# A minibinder against a BTB domain-containing protein

The starting design is a 63-residue minibinder that lies against an exposed strand of its target, a BTB domain-containing protein from Pancrustacea. None of these binders has been made or assayed, so every structure and every effect on binding is a prediction.

Target sequence: MAAEQQQFFLKWKDFHSNMVSSFRHLRDEKSFTDVTLACEGQTCNAHRMVLSACSPYFKSLLEENPSKHPIIILKDVPFSHLQSILEFMYAGEVNVSQEQLPAFLKTADRLQVKGLAEPSQNILSGKIG

Starting design: MSEELIEEGKRLAKRLGRPVLLKIVPDKETGEILAAVIILADEHRPDSLRIDPDGNVYEVPAN

Backbone model:
């Protein structure tokens, strides 16, 4: 007969907020970044796992073009939209001006960004600056 | 059609001082070319463009 086992419930209260800041720091430090995104002659680095988890478009593109560090050039994407999309992927929220919002959502839709490309998610509530 | 993406590739090859391979990514539904993937030219990739740091562009044949 196997020995009785005790289990302990251990919980990290601020896990989600800590994970968000941690992954954002890794991106900003370029730690473990393995993909470069480029548009308008400017670049930023990211983690392919985050891009793939948050965008079926990027997931397909990266799976079909394996490389140690691919550079993805996006035509007709303003760099400010790309920066805001990355912030949204990493943090789950972003501020976008009312003037830019329609064009930004069009860009997010082209890139199939989860949470922005789905009409039923109320993505505008409480985060329009 | 792809001229903007090729020009970006030329700028990257010059900045890196190394040849790159560029692969055009057509939209699967419309066929519109809105993206490209660039990698360092240390791997063989069929159906890509090789871009040298001096701006010369070559097609990489299939196989």
């Amino acid at each position: 007969m196997a020995a009785e086992q005790q289990q302990f419930f251990l919980k990290w209260k601020d896990f989600h907020s800590n994970m968000v800041s941690s992954f954002r720091h890794l991106r900003d430090e370029k730690s473990f970044t393995d993909v470069t995104l480029a548009c308008e002659g400017q670049t930023c680095n990211a983690h392919r796992m985050v891009l793939s988890a948050c965008s079926p478009y990027f997931k397909s593109l990266l799976e079909e073009n394996p490389s140690k560090h691919p550079i993805i050039i996006l035509k007709d994407v303003p760099f400010s939209h790309l920066q805001s999309i990355l912030e949204f992927m990493y943090a789950g929220e972003v501020n976008v001006s009312q003037e830019q919002l329609p064009a930004f959502l069009k860009t997010a839709d082209r890139l199939q960004v989860k949470g922005l490309a789905e009409p039923s998610q109320n993505i505008l509530s409480g985060k329009i600056g | 059609m792809s001229e903007e993406l090729i020009e970006e590739g030329k700028r990257l090859a010059k900045r890196l001082g190394r040849p790159v391979l560029l692969k055009i990514v057509p939209d699967k539904e419309t066929g519109e070319i809105l993206a490209a993937v660039i990698i360092l030219a240390d791997e063989h990739r069929p159906d890509s463009l090789r871009i040298d740091p001096d701006g010369n562009v070559y097609e990489v044949p299939a196989n």

The binder's second strand pairs with the target through backbone hydrogen bonds, from Ala36 to target Ile73 and from Ile38 to target Ile71. Leu34, in the preceding loop, adds another to target Lys75. Along the strand, Val37 rests against target Leu61 and Asn65, and Ile39 against target Ser67 and Pro70.

The binder's first helix covers target Ile73 with Leu5 and Glu8, and target Ile71 with Leu12. From the binder's loops, Lys28 forms a salt bridge with target Glu64, and Arg45 hydrogen-bonds to the backbone of target Pro66.

## The paired strand

The first variant carries I38L and is far more likely to bind, by the model. Leucine keeps the backbone bond to target Ile71 and the contact with Ile73, and now packs against Ile71 as well. Moving the branch one carbon outward probably fits this hydrophobic pair better. In the helix, Glu4 and Leu5 reach target Lys75, while Leu12 leaves target Ile71. This becomes the baseline, the best design so far, on which further edits are made.

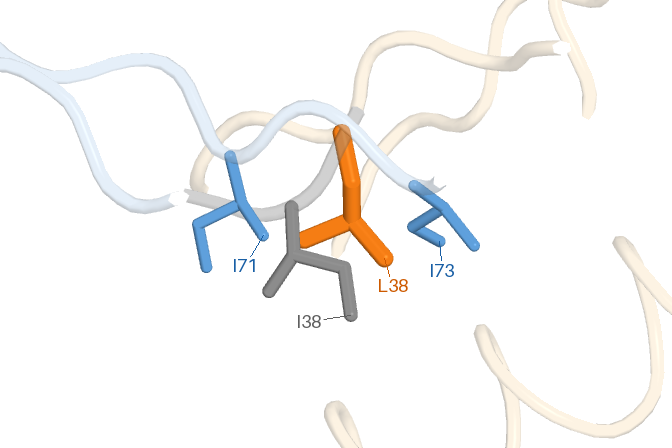
I38L, with the old side chain in gray, the new one in orange, and target Ile71 and Ile73 in blue. Dashes in these pictures mark polar contacts in a single prediction; the discussion ignores those that don't recur across predictions.

Next door, V37D is expected to hurt badly. Aspartate trades valine's contacts with target Leu61 and Asn65 for one with Ile72, and binder Leu38 and Arg45 each lose a contact. The likely cost is placing a charge against a nonpolar surface that cannot replace the water around it.

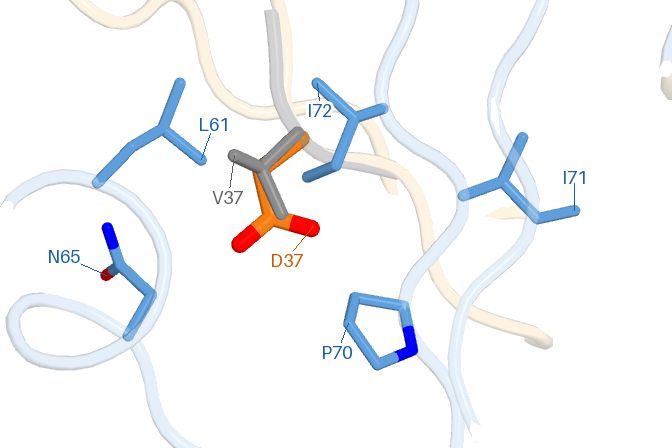
V37D among target Leu61, Asn65 and Ile72.

With L38K, the model finds binding far less likely. Leucine sat against target Ile71 and Ile73, but the lysine variant cannot be placed reliably on the target, so there are no new contacts to read. A charge presumably suits these isoleucines poorly.

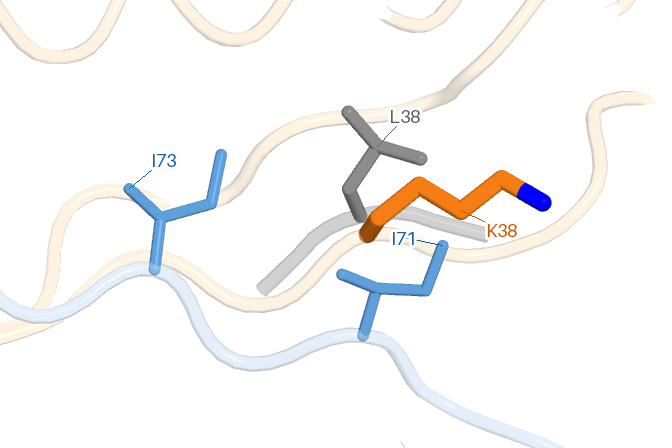
L38K beside target Ile71 and Ile73.

A35L, early in the strand, is expected to hurt severely. Alanine only grazes target Tyr57, Leu61, Ile73 and Leu74, whereas leucine presses against all of these but Ile73. Added hydrophobic contact need not help, and here it may reflect crowding. Ala35 stays.

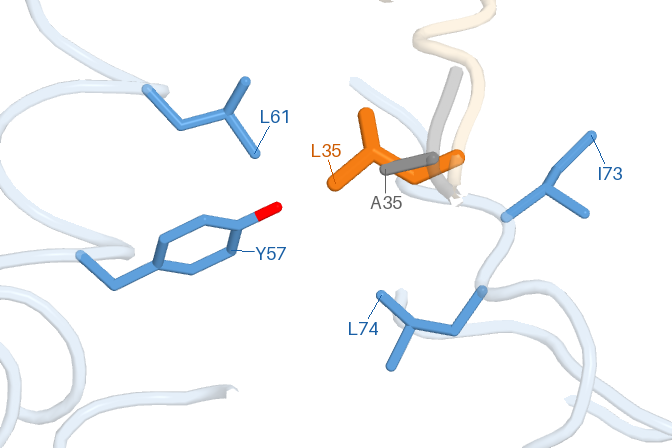
A35L among target Tyr57, Leu61, Ile73 and Leu74.

## The two ends of the paired strand

K23R, on the binder's first strand, comes with L34I in the loop, and together they make binding less likely, by the model. Arginine keeps lysine's hydrogen bond to target Asn65. Isoleucine keeps leucine's contacts with target Lys75 and Arg110 and adds a backbone bond to the latter. However, binder Glu32 now sits near the like-charged target Asp76, and binder Glu4 leaves target Lys75. Neither edit can be blamed alone, and both are dropped.

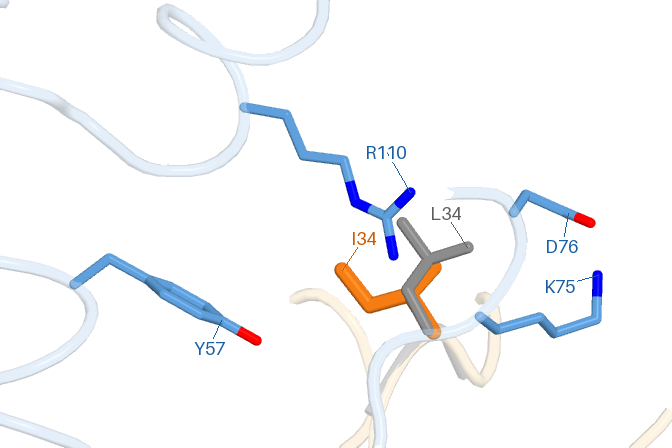
L34I near target Lys75, Asp76 and Arg110.

The pair M1S and I39V is expected to help. At the binder's N-terminus, serine only brushes target Lys75, as methionine did. On the strand, valine rests on target Pro70 just as isoleucine did. The visible gain is a salt bridge from binder Glu4 to target Lys75, which cannot be assigned to either edit. Both enter the baseline.

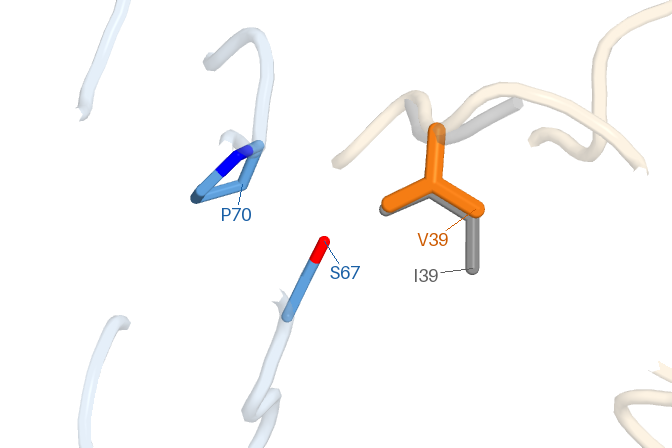
I39V beside target Ser67 and Pro70.

L34D leaves the design less likely to bind, by the model. Aspartate retains leucine's backbone bonds to target Lys75 and Arg110, still lies against Arg110, and even forms a salt bridge with it. These contacts do not explain the loss, and the edit is not kept.

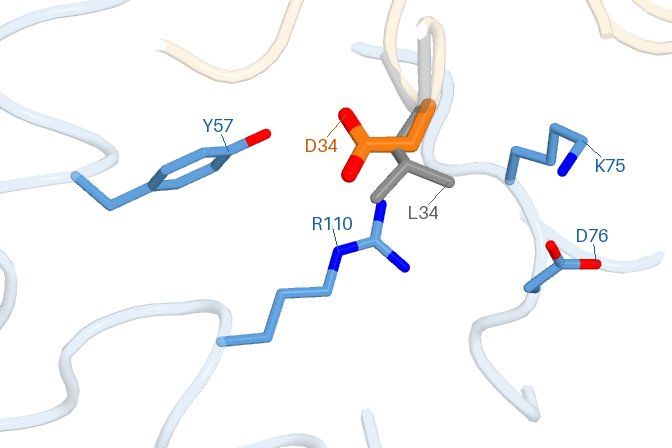
L34D near target Lys75, Asp76 and Arg110.

## The first helix

Shortening a helix side chain with L12V is expected to hurt. Leucine touches target Ile73 in this baseline, while valine touches Ile71 instead. Binder Glu8 gains a hydrogen bond to the backbone of target Gly41, but binder Val39 loses target Pro70. The shorter residue may shift how the whole binder sits, and Leu12 stays.

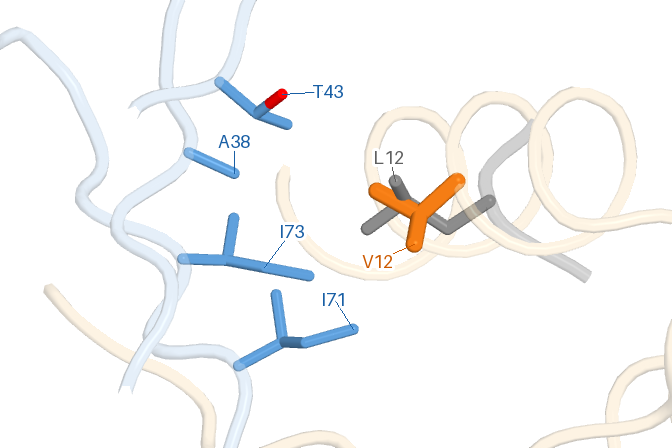
L12V with target Ala38, Thr43, Ile71 and Ile73.

One turn further along, R15T makes little predicted difference. Arginine only skims target Gly41 and Thr43, and threonine has no lasting contact, so there seems to be little to lose. The baseline keeps Arg15.

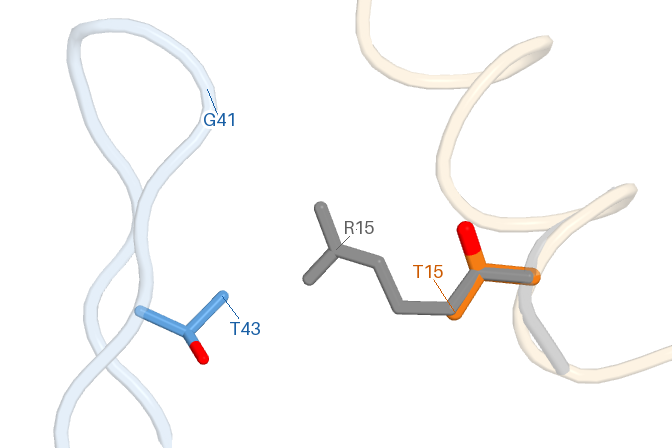
R15T near target Gly41 and Thr43.

## Around target Tyr57 and Arg110

The A35T variant is about as likely to bind as the baseline, by the model. Where alanine made only glancing contacts, threonine hydrogen-bonds to target Tyr57 and meets Leu61, which binder Val25 also reaches. Taken with A35L, this suggests room for a small side chain but not a bulky one. The edit is not carried forward.

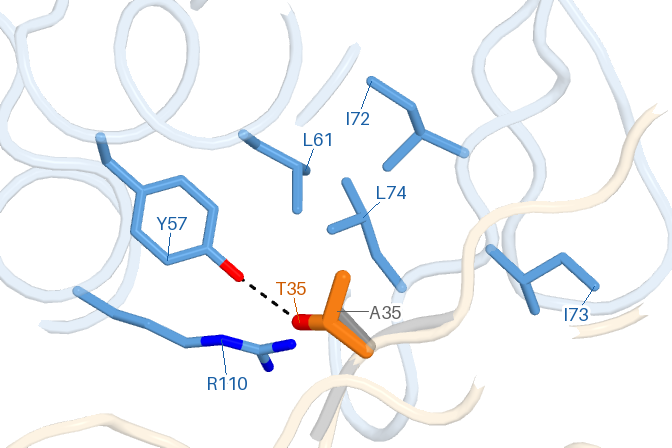
A35T among target Tyr57, Leu61 and their neighbours.

L34K is expected neither to help nor to hurt, and is set aside. Lysine preserves leucine's backbone bonds and packing, while bringing a positive charge close to target Arg110. Simple charge pairing would favor aspartate over lysine here, yet the predictions run the other way, so one neighbouring charge is a poor guide.

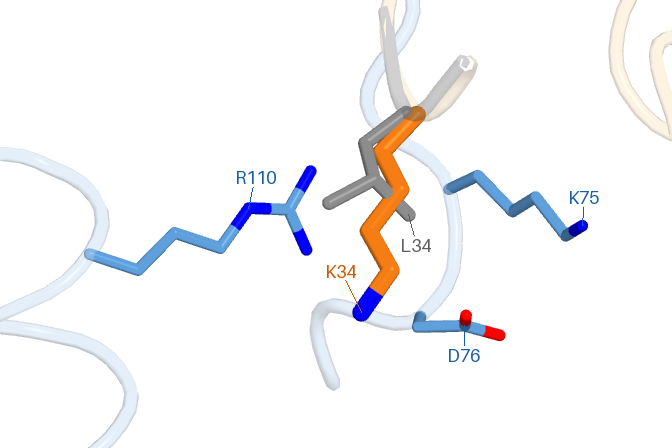
L34K near target Lys75, Asp76 and Arg110.

## The target loop from Asn65 to Pro70

R45F, in the loop after the paired strand, makes binding more likely, by the model. Arginine's hydrogen bond to the backbone of target Pro66 gives way to a ring lying against target Asn65. Binder Glu43 also settles against target Ser67 and Lys68, bonding to the backbone of Lys68. The benefit could come from the ring or from this reseating of the loop. Phe45 joins the baseline.

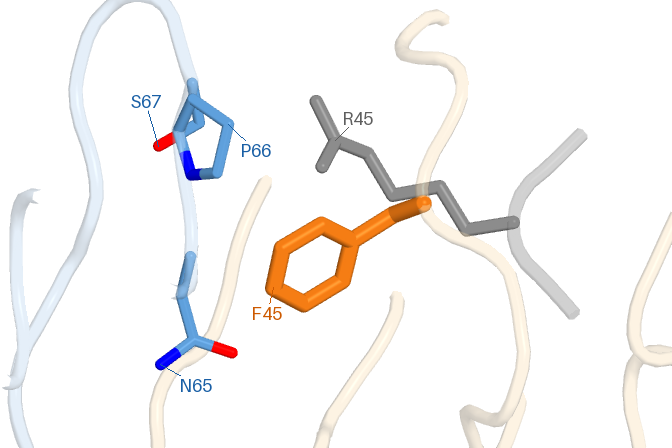
R45F beside target Asn65, Pro66 and Ser67.

Combining L16Y in the helix with V39Q on the strand is expected to hurt. Tyrosine leans on target Ile71, which leucine scarcely reached. Glutamine gives up valine's contact with target Pro70 to touch and hydrogen-bond to Ser67. Meanwhile binder Glu43 loses its packing there, and binder Lys28 loses a hydrogen bond to target Ser60. Glutamine may compete with Glu43, but the two edits cannot be separated, and neither is kept.

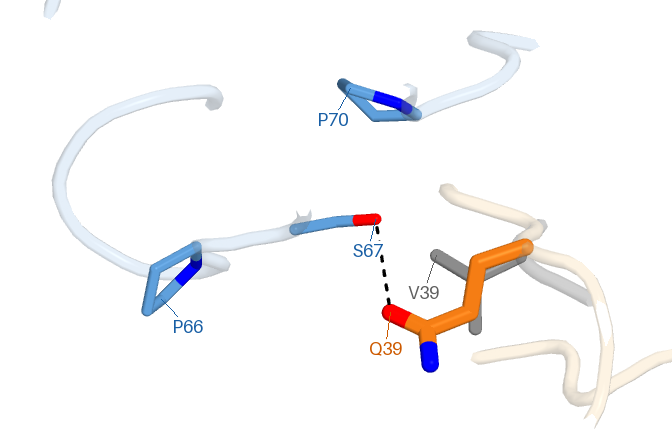
V39Q beside target Pro66, Ser67 and Pro70.

## The centre and rim of the interface

A36L, in the middle of the paired strand, is far less likely to bind, by the model. Leucine keeps alanine's backbone bond to target Ile73 and adds side-chain packing, but binder Leu12 loses its hold on that same residue. Binder Glu4 also stops packing against target Lys75, and binder Lys28 loses its bond to target Ser60. The extra bulk probably wedges the helix away, and Ala36 stays.

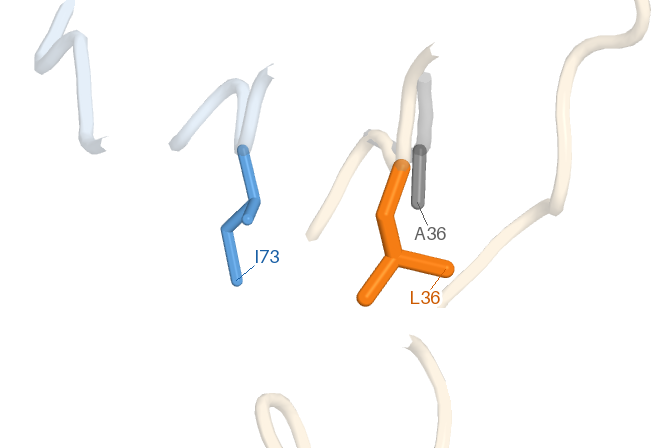
A36L beside target Ile73.

Together, R15L and F45Q leave the predicted chance of binding about the same. Neither new side chain holds a contact with the target, so phenylalanine's packing against target Asn65 is gone. Binder Glu43 exchanges packing against target Lys68 for a hydrogen bond to Ser67. The earlier gain may therefore owe more to removing Arg45 than to adding a ring, though R15L clouds the comparison. The baseline is unchanged.

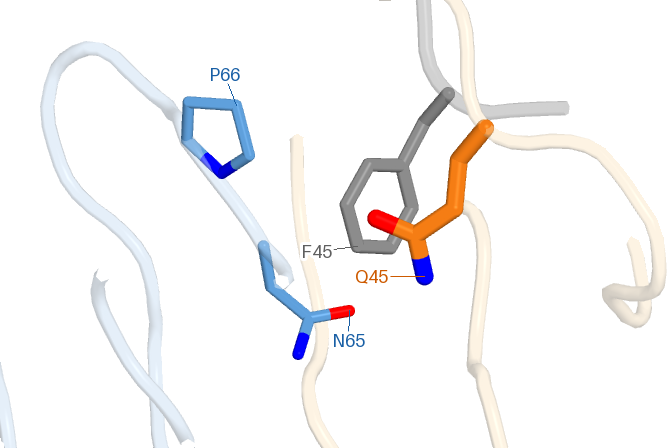
F45Q near target Asn65 and Pro66.

Reversing a charge on the first strand with K23E is expected to hurt greatly. Lysine only grazes target Asn65 in this baseline, and glutamate makes no stable contact, while binder Glu43 loses its packing and hydrogen bond with target Lys68. Direct contacts hardly account for so large an effect. The new negative charge may disturb the binder's own acidic loop, and Lys23 is retained.

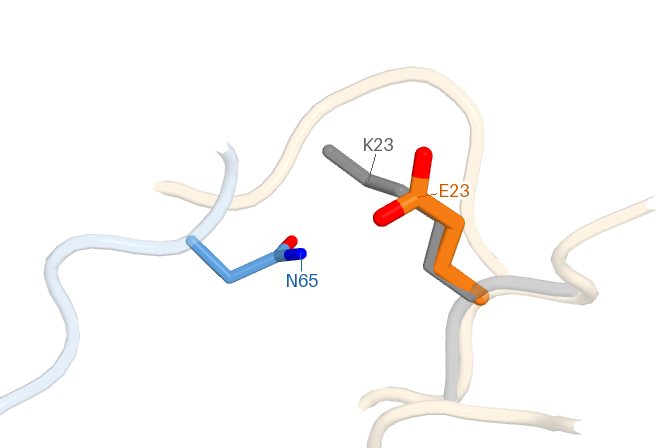
K23E near target Asn65.

In the helix, G9T makes binding much less likely, by the model. Glycine and threonine both make only faint contact with target Ile73, so the contacts offer no explanation. Perhaps a branched side chain does not fit where the helix meets the rest of the binder. Gly9 stays.

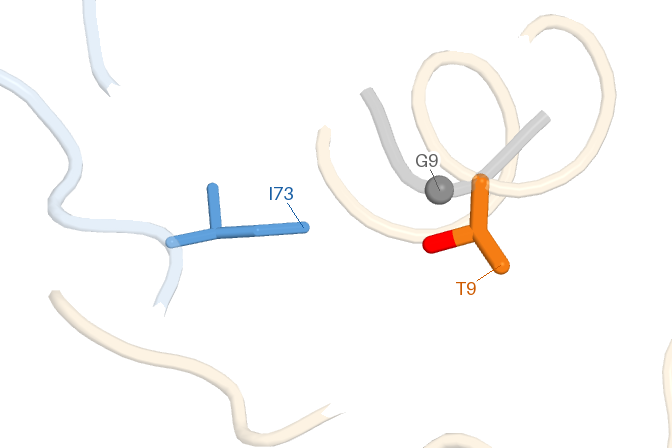
G9T near target Ile73.

A variant with E8Y in the helix and L34Q in the loop is expected to hurt. Tyrosine keeps glutamate's contact with target Ile73 and also reaches target Ala38. Glutamine keeps leucine's contacts and adds a hydrogen bond to target Arg110. However, binder Glu4 loses its salt bridge to target Lys75, and target Ile73 loses binder Leu12 while gaining packing from binder Ala36. A displaced helix could outweigh the gains, though neither edit is isolated. Both are dropped.

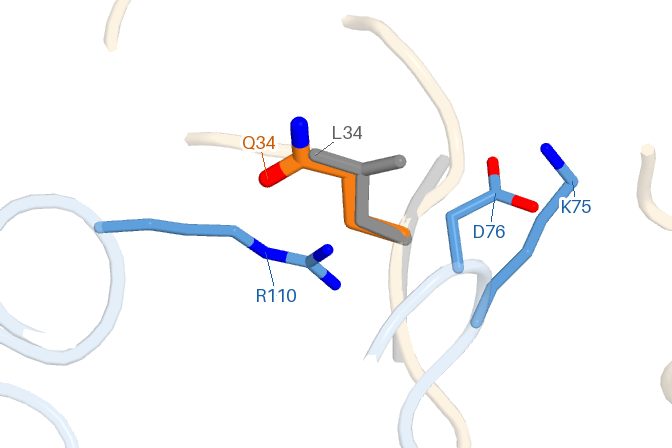
L34Q near target Lys75, Asp76 and Arg110.

V37D, now made on the current baseline, is again far less likely to bind, by the model. Valine's packing against target Leu61 and Asn65 fades to a light touch. Although binder Val25 reaches target Leu61, binder Leu38, Val39 and Glu43 each lose a contact. The same result in two backgrounds supports a need for a nonpolar residue here, and Val37 remains.

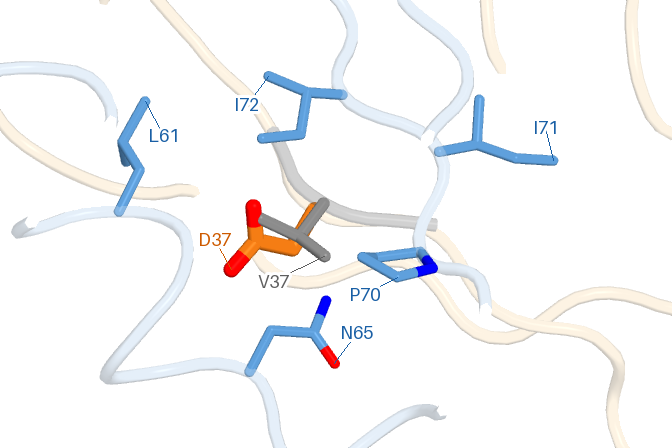
V37D among target Leu61, Asn65, Ile71 and Ile72.

## The whole interface

The best design carries M1S, I38L, I39V and R45F. By the model, it is far more likely to bind than the starting design, and its interface is predicted with confidence.

Final design: SSEELIEEGKRLAKRLGRPVLLKIVPDKETGEILAAVLVLADEHFPDSLRIDPDGNVYEVPAN

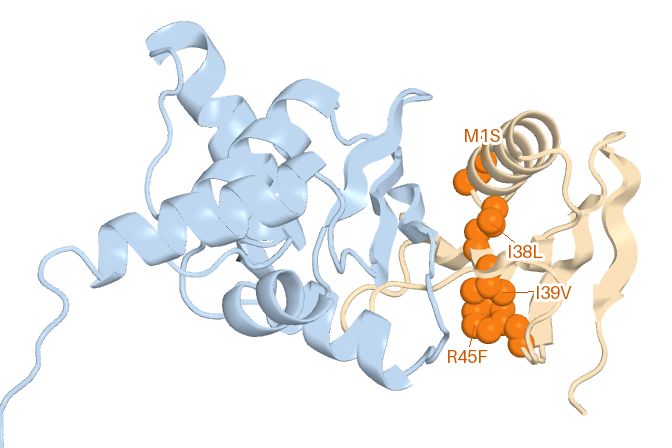
The final complex, with the target in pale blue, the binder in pale orange, and side chains that differ from the start as orange spheres.

The predictions favor a binder whose backbone pairs with target Ile71, Ile73 and Lys75, backed by closely fitted nonpolar side chains. That means leucine at binder position 38 against the two target isoleucines, valine at 37 against target Leu61 and Asn65, and small residues at 35 and 36. In the helix, they favor keeping Gly9, with Leu5, Glu8 and Leu12 covering target Ile73.

At the rim, the favored design pairs binder Glu4 with target Lys75 and binder Lys28 with target Glu64, while binder Val39, Glu43 and Phe45 line the target loop. Phenylalanine is preferred to arginine at 45, though glutamine may also serve. Position 15 is tolerant, and 34 accepts leucine or lysine.

The changes to avoid are aspartate at 34 or 37, lysine at 38, glutamate at 23, valine at 12, threonine at 9, and leucine-sized bulk at 35 or 36. Against this target, an added contact is seldom predicted to help if it unsettles the packing already in place.